# Mutating a nanobody against a RidA family protein

The starting design was a 113-residue nanobody (VHH) modelled against a RidA family protein from Myxococcia. Effects on binding were judged by computer, and neither structures nor outcomes were measured.

Target sequence: MQTQYDDWHIAPGLLVGDTLYCSGQIGIGPDGSLSSDPATQFAQAFETVGKILEAAGGGFEDIVEISSFHIDLLDHMETFTKTRAHYIQKPYPAETAVGVAELGIPGALVEIKATAVLQGSQE

Starting nanobody: DVQLQASGGGSVQAGGSLRLSCVASQNLSSFWGIGWYRQVPGSQRERVALIFMDNENYAGSVEGRFTISRDNAKNSIYLQMNNLKPEDSAVYYCRAVFDDQYWGQGTQVTVSS

Co-folded model of the target and the binder:
Amino acid sequence: MQTQYDDWHIAPGLLVGDTLYCSGQIGIGPDGSLSSDPATQFAQAFETVGKILEAAGGGFEDIVEISSFHIDLLDHMETFTKTRAHYIQKPYPAETAVGVAELGIPGALVEIKATAVLQGSQE
Amino acid sequence: DVQLQASGGGSVQAGGSLRLSCVASQNLSSFWGIGWYRQVPGSQRERVALIFMDNENYAGSVEGRFTISRDNAKNSIYLQMNNLKPEDSAVYYCRAVFDDQYWGQGTQVTVSS
Repeated sequence: MQTQYDDWHIAPGLLVGDTLYCSGQIGIGPDGSLSSDPATQFAQAFETVGKILEAAGGGFEDIVEISSFHIDLLDHMETFTKTRAHYIQKPYPAETAVGVAELGIPGALVEIKATAVLQGSQE
Repeated sequence: DVQLQASGGGSVQAGGSLRLSCVASQNLSSFWGIGWYRQVPGSQRERVALIFMDNENYAGSVEGRFTISRDNAKNSIYLQMNNLKPEDSAVYYCRAVFDDQYWGQGTQVTVSS
């Protein structure tokens, strides 16, 4: 986090009033590695979005908009949809999912960008 | 495992001031979110003030009256509460988030008219 912030001038998230702008997250795991398994990458991307939300005092239920950017989207659509269902529940956010030619890290299959509006409550 | 110890609560008249302190059992410099929440009985805890990714954030109801700060050398977080109102009466909890979240024990703030 500190290196990314200082070296690349990117905050992992920015909270303005009640609105949280998450930077795009790829599926790098806690050990700093990127799995070759798509399901694992997708889950880890969502897990990292979840950590940013939690640090700001929110959760997945606060997401109002989500965009995902994919390598080989159609090949992975079923796996991604199953993985997303574990994190995104009703009421559903506004959503975009698109295939792209490449992502910024070799081997990355998804990048997930979310915007949340926090209610200020914490369970 | 991080322990948080909140203190500094008490009773004051409206318009008064209090300063809350929270001492952590370890350094907080790497935490993504550290701050204060409050709870009135029967309600959920609500965000009061937060240092999120090194930036301060305040609930609208306290902006301009409350100031959050930290002293990493003392493993401490503070909440300076000025111009207190009866609606600020609540139990105040400090919170720190790293890989897990940690909560302090509450400290009661009571503001009388």

Residues are numbered sequentially along each chain, not by an antibody scheme. All mutations were in the binder.

The nanobody sat across a target helix carrying Lys51 to Ala56 and a neighboring strand, Gly13 to Val16. In CDR2, binder Phe52 spanned both elements, with Leu50, Met53 and Asn57 around it, while Trp32 of CDR1 covered the helix and the target's N-terminus. In CDR3, binder Arg95 hydrogen-bonded to the helix backbone, Val97 rested on target Glu54 and Ala55, and Asp99 formed a salt bridge with target Lys51. The framework held the target's C-terminal tail and paired its own Arg47 with target Asp18.

## 1. Met53→Phe

Predicted affinity rose with Met53→Phe, and this mutant became the current lead. The methionine in CDR2 had touched target Pro12 and Ile52, whereas the phenylalanine lay against Pro12 and Gly13. A proline ring and the exposed backbone of a glycine offer a good surface for a flat aromatic group, which may explain the gain.

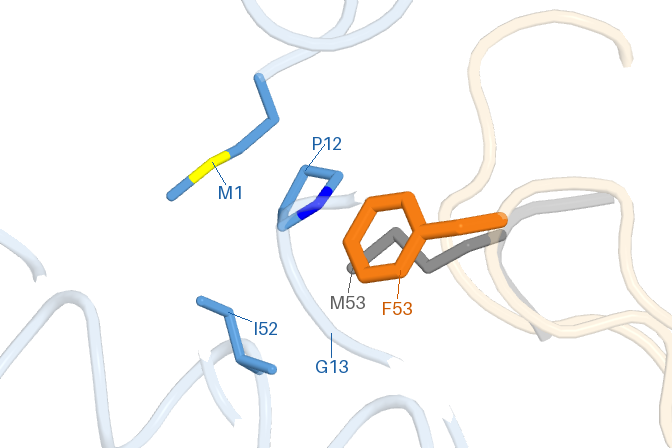
Met53→Phe beside target Met1, Pro12, Gly13 and Ile52, with the old side chain in gray, the new one in orange and target residues in blue. Dashes in these pictures mark polar contacts in a single prediction; a bond that most other predictions lack is treated as absent in the text.

## 2. Gly33→Leu

Gly33→Leu in CDR1 was computed to be strongly unfavorable. The glycine had only grazed target Ala55, and leucine added little there. Although binder Phe53 and Asp54 picked up target Tyr5, binder Leu50 lost target Ala56, Phe52 lost target Leu14, and Arg47 lost its backbone hydrogen bond to target Gly120. The added bulk probably shifted the way the nanobody sat.

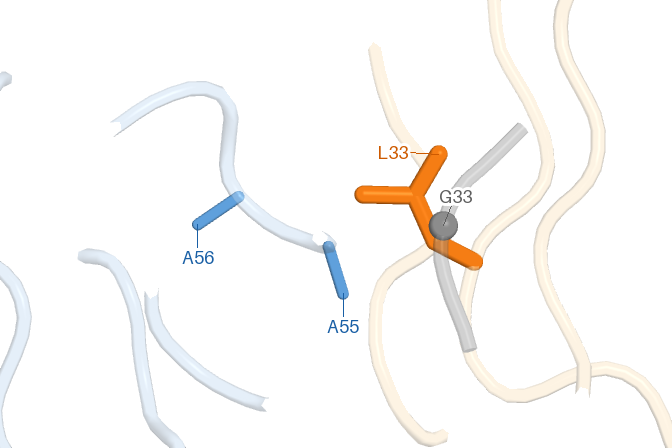
Gly33→Leu next to target Ala55 and Ala56.

## 3. Trp32→Ile

With Trp32→Ile, the modelled interaction got weaker. Tryptophan had reached target Met1, Lys51, Ile52 and Ala55, but isoleucine kept only Lys51 and Ala55. The salt bridge from binder Asp99 also disappeared, while binder Asp54 met target Tyr5. Hydrophobic character alone seemed insufficient at a site that the broad indole ring had covered.

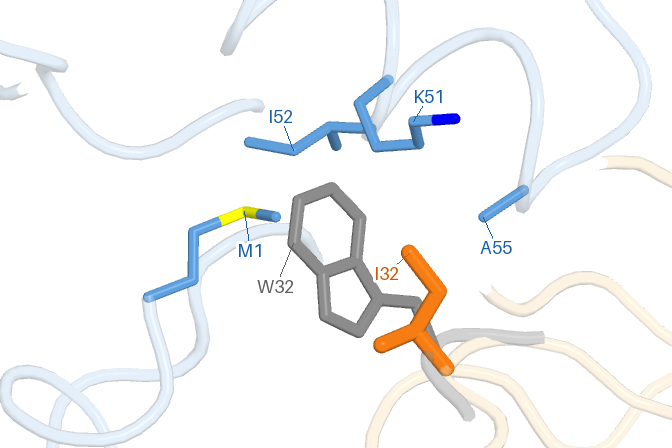
Trp32→Ile with target Met1, Lys51, Ile52 and Ala55.

## 4. Asp54→Val + Val97→His + Asp99→Arg + Gln101→Tyr

The combination Asp54→Val + Val97→His + Asp99→Arg + Gln101→Tyr was predicted to impair binding. New contacts did form: binder Val54 leaned on target Tyr5, His97 hydrogen-bonded to target Glu54, and Asn55 engaged the target strand. However, binder Arg99 replaced the salt bridge to target Lys51 with a backbone hydrogen bond. Repulsion between these positive side chains, or crowding in CDR3, may have outweighed the gains, but the mutations were not tested separately.

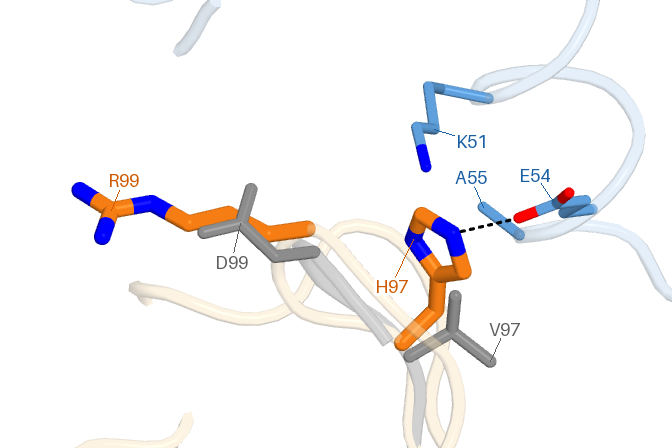
Val97→His + Asp99→Arg facing target Lys51, Glu54 and Ala55.

## 5. Phe52→Thr

Predicted affinity fell sharply with Phe52→Thr, and the nanobody could no longer be placed reliably on the target. The phenylalanine had occupied the center of the site, among target Gly13, Leu14, Leu15, Leu20, Ala55 and Ala56. Threonine is short, branched close to the backbone and partly polar, so it was probably a poor match for this nonpolar patch.

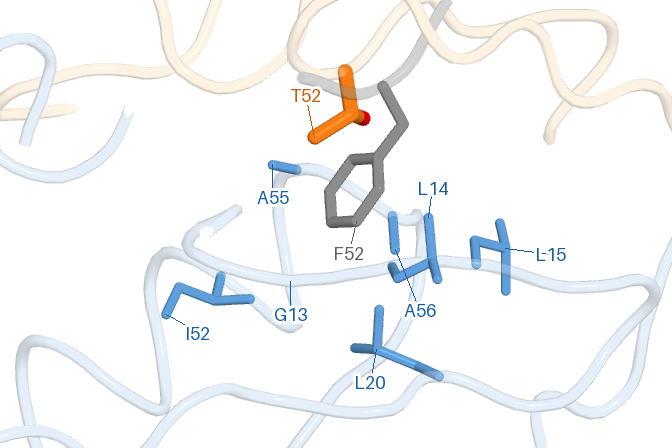
Phe52→Thr with target Gly13 to Leu15, Leu20, Ile52, Ala55 and Ala56.

## 6. Trp32→Glu

Trp32→Glu was expected to reduce affinity. Of the tryptophan's partners, glutamate retained only target Met1, and it formed no salt bridge with nearby target Lys51. Binder Asp99 lost its own bridge to that lysine, and binder Phe53 left target Gly13. Together with the isoleucine mutant, this suggested that position 32 benefited from a large ring surface.

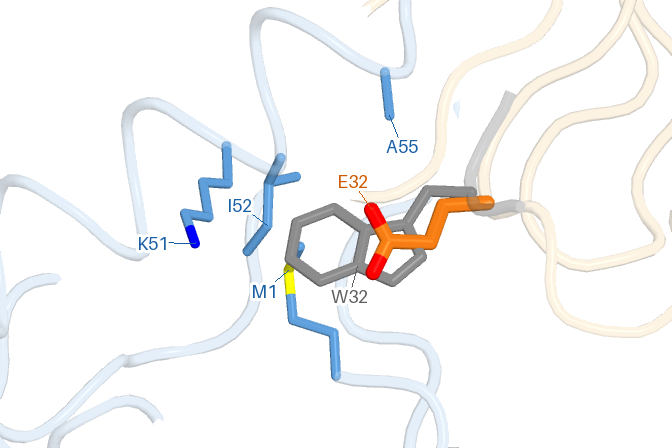
Trp32→Glu near target Met1, Lys51, Ile52 and Ala55.

## 7. Phe52→Val + Arg95→Tyr + Asp99→Trp + Gln101→Tyr

The modelled interaction became much weaker with Phe52→Val + Arg95→Tyr + Asp99→Trp + Gln101→Tyr, and no dependable binding geometry emerged. The mutant shortened the central hydrophobic residue and removed the side chains that had bonded to target Lys51 and the backbone of target Glu54. Valine resembles threonine in shape, which made position 52 a plausible contributor, though the CDR3 changes could also have mattered.

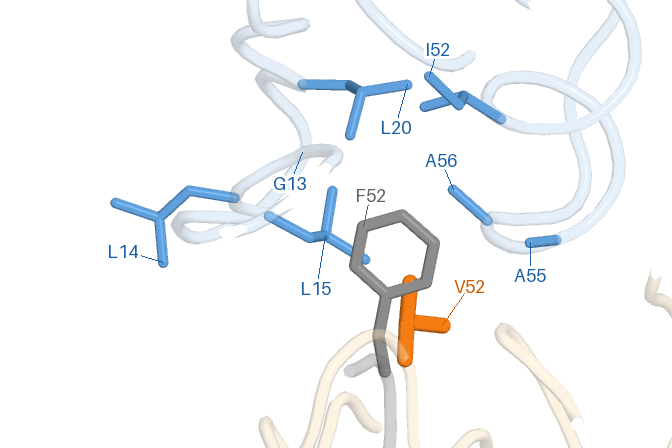
Phe52→Val among target Gly13 to Leu15, Leu20, Ile52, Ala55 and Ala56.

## 8. Leu50→Ile + Asn55→Phe + Asn57→Leu + Arg95→Asn

Leu50→Ile + Asn55→Phe + Asn57→Leu + Arg95→Asn was computed to be highly unfavorable, leaving the arrangement of the complex uncertain. In the current lead, binder Leu50 touched target Ala56, while Asn57 and Arg95 hydrogen-bonded to the target backbone at Gly17 and Glu54, respectively. A leucine side chain cannot make such a bond, and asparagine has much less reach than arginine. Losing these polar anchors was one possible cause.

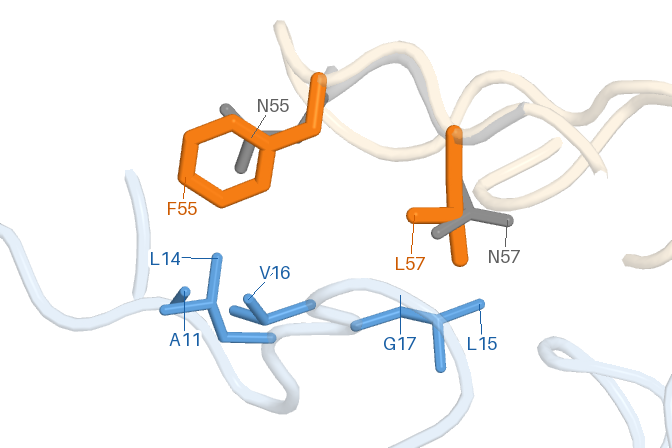
Asn57→Leu + Asn55→Phe, laid onto the earlier design's pose, with target Ala11 and Leu14 to Gly17.

## 9. Asp54→Gly

Asp54→Gly left predicted affinity essentially unchanged, so the current lead was retained. The aspartate in CDR2 had merely brushed target Tyr5, and glycine made no persistent contact. This side chain appeared to contribute little.

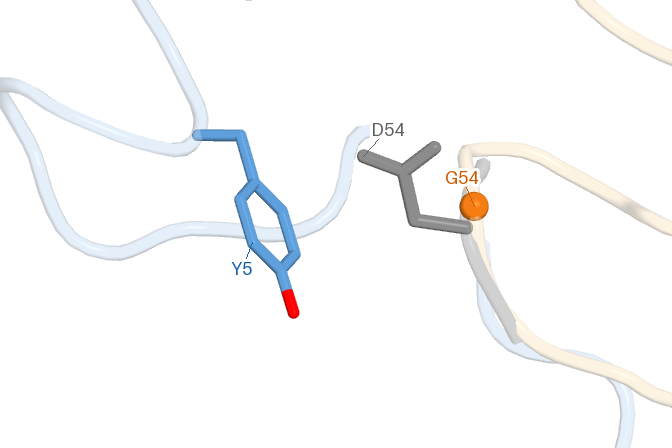
Asp54→Gly beside target Tyr5.

## 10. Phe52→Leu + Asp54→Gly + Asp100→Gly + Gln101→Ala

Phe52→Leu + Asp54→Gly + Asp100→Gly + Gln101→Ala was predicted to improve binding, and all four mutations joined Phe53 in the current lead. Binder Leu52 covered less than phenylalanine had, keeping target Ala55 and Ala56. Its neighbors did more: Phe53 gained packing against target Tyr5 and a backbone hydrogen bond to target Gln2, and Asn55 hydrogen-bonded to the same tyrosine. In CDR3, Ala101 settled against target Glu54, with binder Gly100 just in reach of it.

Smaller side chains may have let the loops reseat, and removing an acid near target Glu54 may have eased repulsion. No single mutation could be credited, although Asp54→Gly had been neutral alone. The gain came even though binder Trp32 lost target Ala55 and binder Asp99 lost its salt bridge, suggesting that the bridge was dispensable.

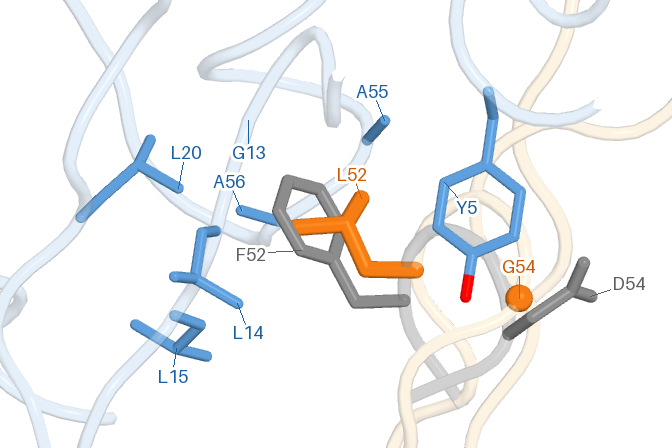
Phe52→Leu + Asp54→Gly with target Tyr5, Gly13 to Leu15, Leu20, Ala55 and Ala56.

## 11. Ser30→Gly

The modelled interaction stayed about as strong with Ser30→Gly, which was not carried forward. Neither residue at this CDR1 position made lasting contact with the target, consistent with the neutral result.

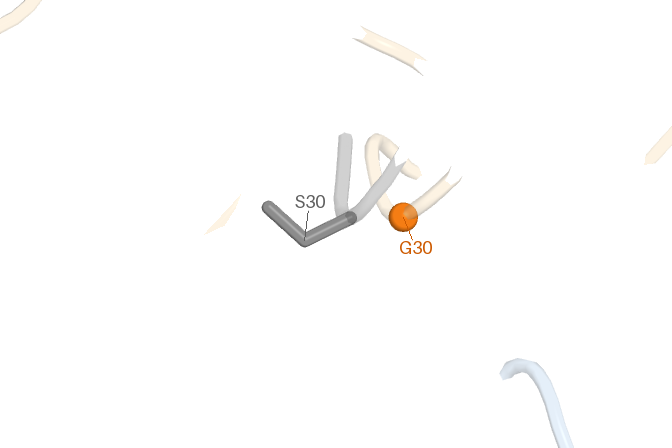
Ser30→Gly, with no target residue close enough to be drawn.

## 12. Leu52→Asn + Phe53→Leu + Asn57→Leu + Gly100→Val

A large fall in predicted affinity followed Leu52→Asn + Phe53→Leu + Asn57→Leu + Gly100→Val, and the mutant had no trustworthy docked position. It put a polar amide where binder Leu52 had met the target's helical alanines. It also removed the ring that had come to span target Met1, Tyr5, Pro12, Gly13 and Ile52, along with the asparagine that bonded to the backbone of target Leu15 and Gly17. Any of these losses could have contributed.

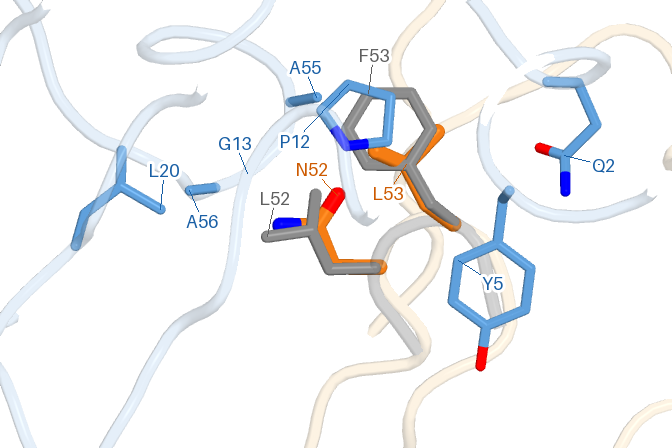
Phe53→Leu + Leu52→Asn, laid onto the earlier design's pose, with target Gln2, Tyr5, Pro12, Gly13, Leu20, Ala55 and Ala56.

## 13. Gly33→Phe + Asn55→Tyr + Asn57→Trp + Ala101→Tyr

Gly33→Phe + Asn55→Tyr + Asn57→Trp + Ala101→Tyr was expected to reduce affinity severely, and no convincing complex was obtained. Large aromatics replaced both the small residues facing the target helix and the asparagines that had bonded to target Tyr5 and the strand backbone. Crowding and lost hydrogen bonds were likely explanations. Leucine alone had already been poorly tolerated at binder position 33.

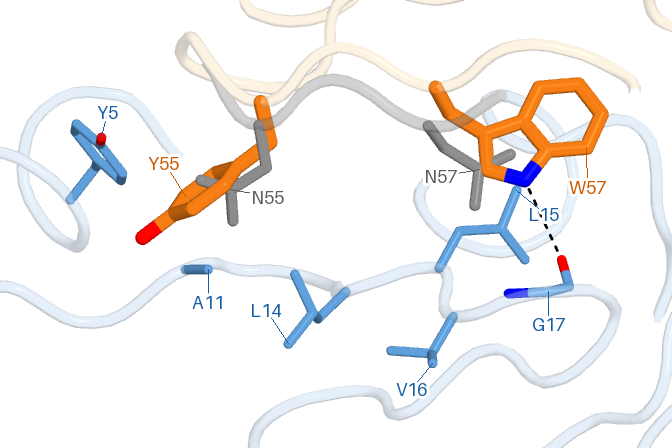
Asn55→Tyr + Asn57→Trp near target Tyr5, Ala11 and Leu14 to Gly17.

## 14. Ile34→Leu + Glu56→Leu + Val97→Ala + Phe98→Gly

The modelled interaction got stronger with Ile34→Leu + Glu56→Leu + Val97→Ala + Phe98→Gly, making this mutant the current lead. Binder Ala97 kept target Ala55 but gave up target Glu54, which binder Gly98 now lightly touched. Binder Trp32 regained target Ala55, and positions 34 and 56 had no stable target contact before or after. These modest changes did not clearly explain the gain, though a slimmer CDR3 may have fitted the helix more easily.

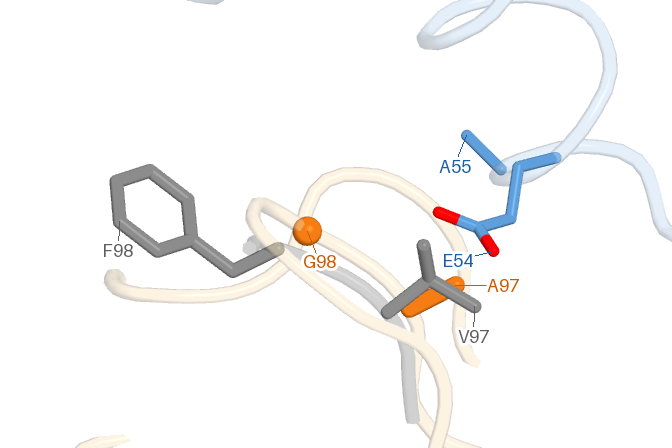
Val97→Ala + Phe98→Gly facing target Glu54 and Ala55.

## 15. Leu52→Tyr

Leu52→Tyr was predicted to impair binding greatly. Where leucine had rested on target Ala55 and Ala56, tyrosine lay against target Leu14 and Leu15 and hydrogen-bonded to the latter's backbone. Despite some new contacts with the helix elsewhere, binder Trp32, Phe53 and Asn55 lost their packing against target Ala55, Tyr5 and Leu14, respectively. Phenylalanine had fitted here in earlier leads, so either the hydroxyl was unsuited to the nonpolar patch or the rearranged interface may have had no room for a ring.

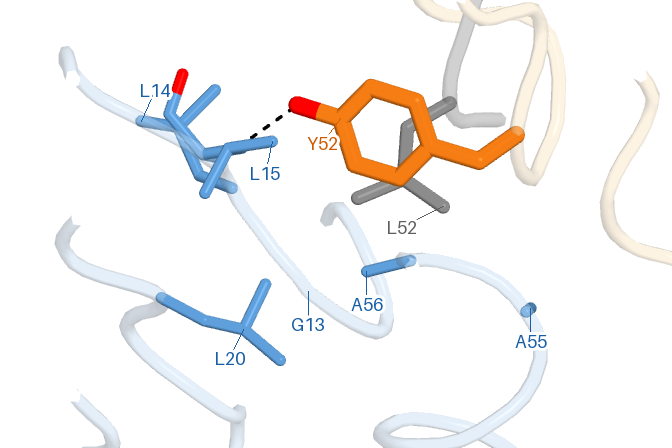
Leu52→Tyr with target Gly13 to Leu15, Leu20, Ala55 and Ala56.

## 16. Ala97→Gln

Ala97→Gln was computed to be unfavorable. Glutamine reached target Glu54 as well as Ala55, but binder Ala101 lost its contact with the former and binder Trp32 with the latter. The longer side chain apparently competed with its neighbors for the same stretch of helix.

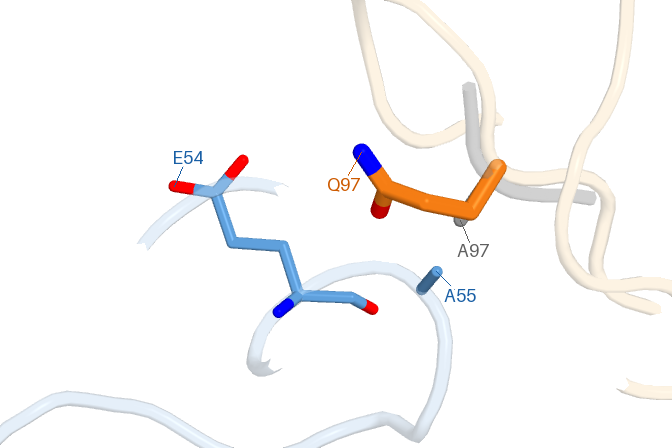
Ala97→Gln beside target Glu54 and Ala55.

## The final design

The best design was mutant 14, whose predicted affinity was far above that of the start. It carried Ile34→Leu + Phe52→Leu + Met53→Phe + Asp54→Gly + Glu56→Leu + Val97→Ala + Phe98→Gly + Asp100→Gly + Gln101→Ala, and its interface was modelled with confidence.

Final nanobody: DVQLQASGGGSVQAGGSLRLSCVASQNLSSFWGLGWYRQVPGSQRERVALILFGNLNYAGSVEGRFTISRDNAKNSIYLQMNNLKPEDSAVYYCRAAGDGAYWGQGTQVTVSS

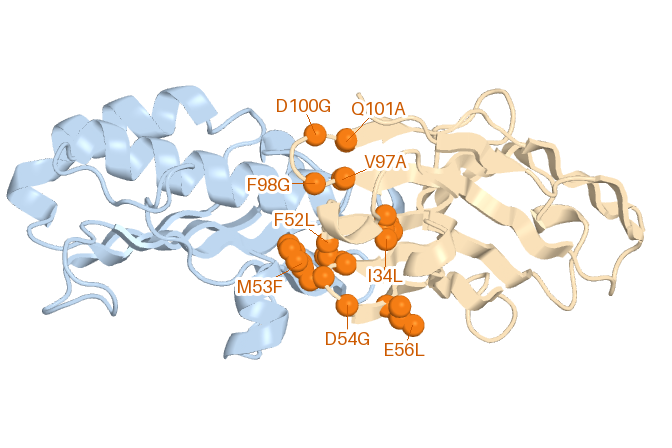
The whole final complex, with the target in pale blue, the binder in pale orange and side chains that differ from the start as orange spheres.

## What this target wants from a binder

The predictions favored a hydrophobic center built from binder Trp32, Leu50, Leu52 and Phe53. Broad aromatic rings suited position 32, over target Met1, Lys51 and Ala55, and position 53, around target Tyr5, Pro12 and Gly13. Position 52 accepted leucine or phenylalanine against the target's helical alanines, whereas threonine and tyrosine were each strongly disfavored.

Around that center, the favored design kept polar anchors: binder Asn55 to target Tyr5, Asn57 to the strand backbone, Arg95 to the helix backbone and Arg47 to target Asp18. None was mutated alone, so their individual worth remained uncertain. Next to the target helix, the predictions preferred small residues, most clearly binder Gly33 and Ala97, with support for Gly98, Gly100 and Ala101 coming only from combined mutants.

The changes to avoid, according to the predictions, were adding bulk beside the helix, putting a polar group at position 52, giving up the tryptophan at position 32 and, more tentatively, replacing the hydrogen-bonding asparagines with large or nonpolar residues.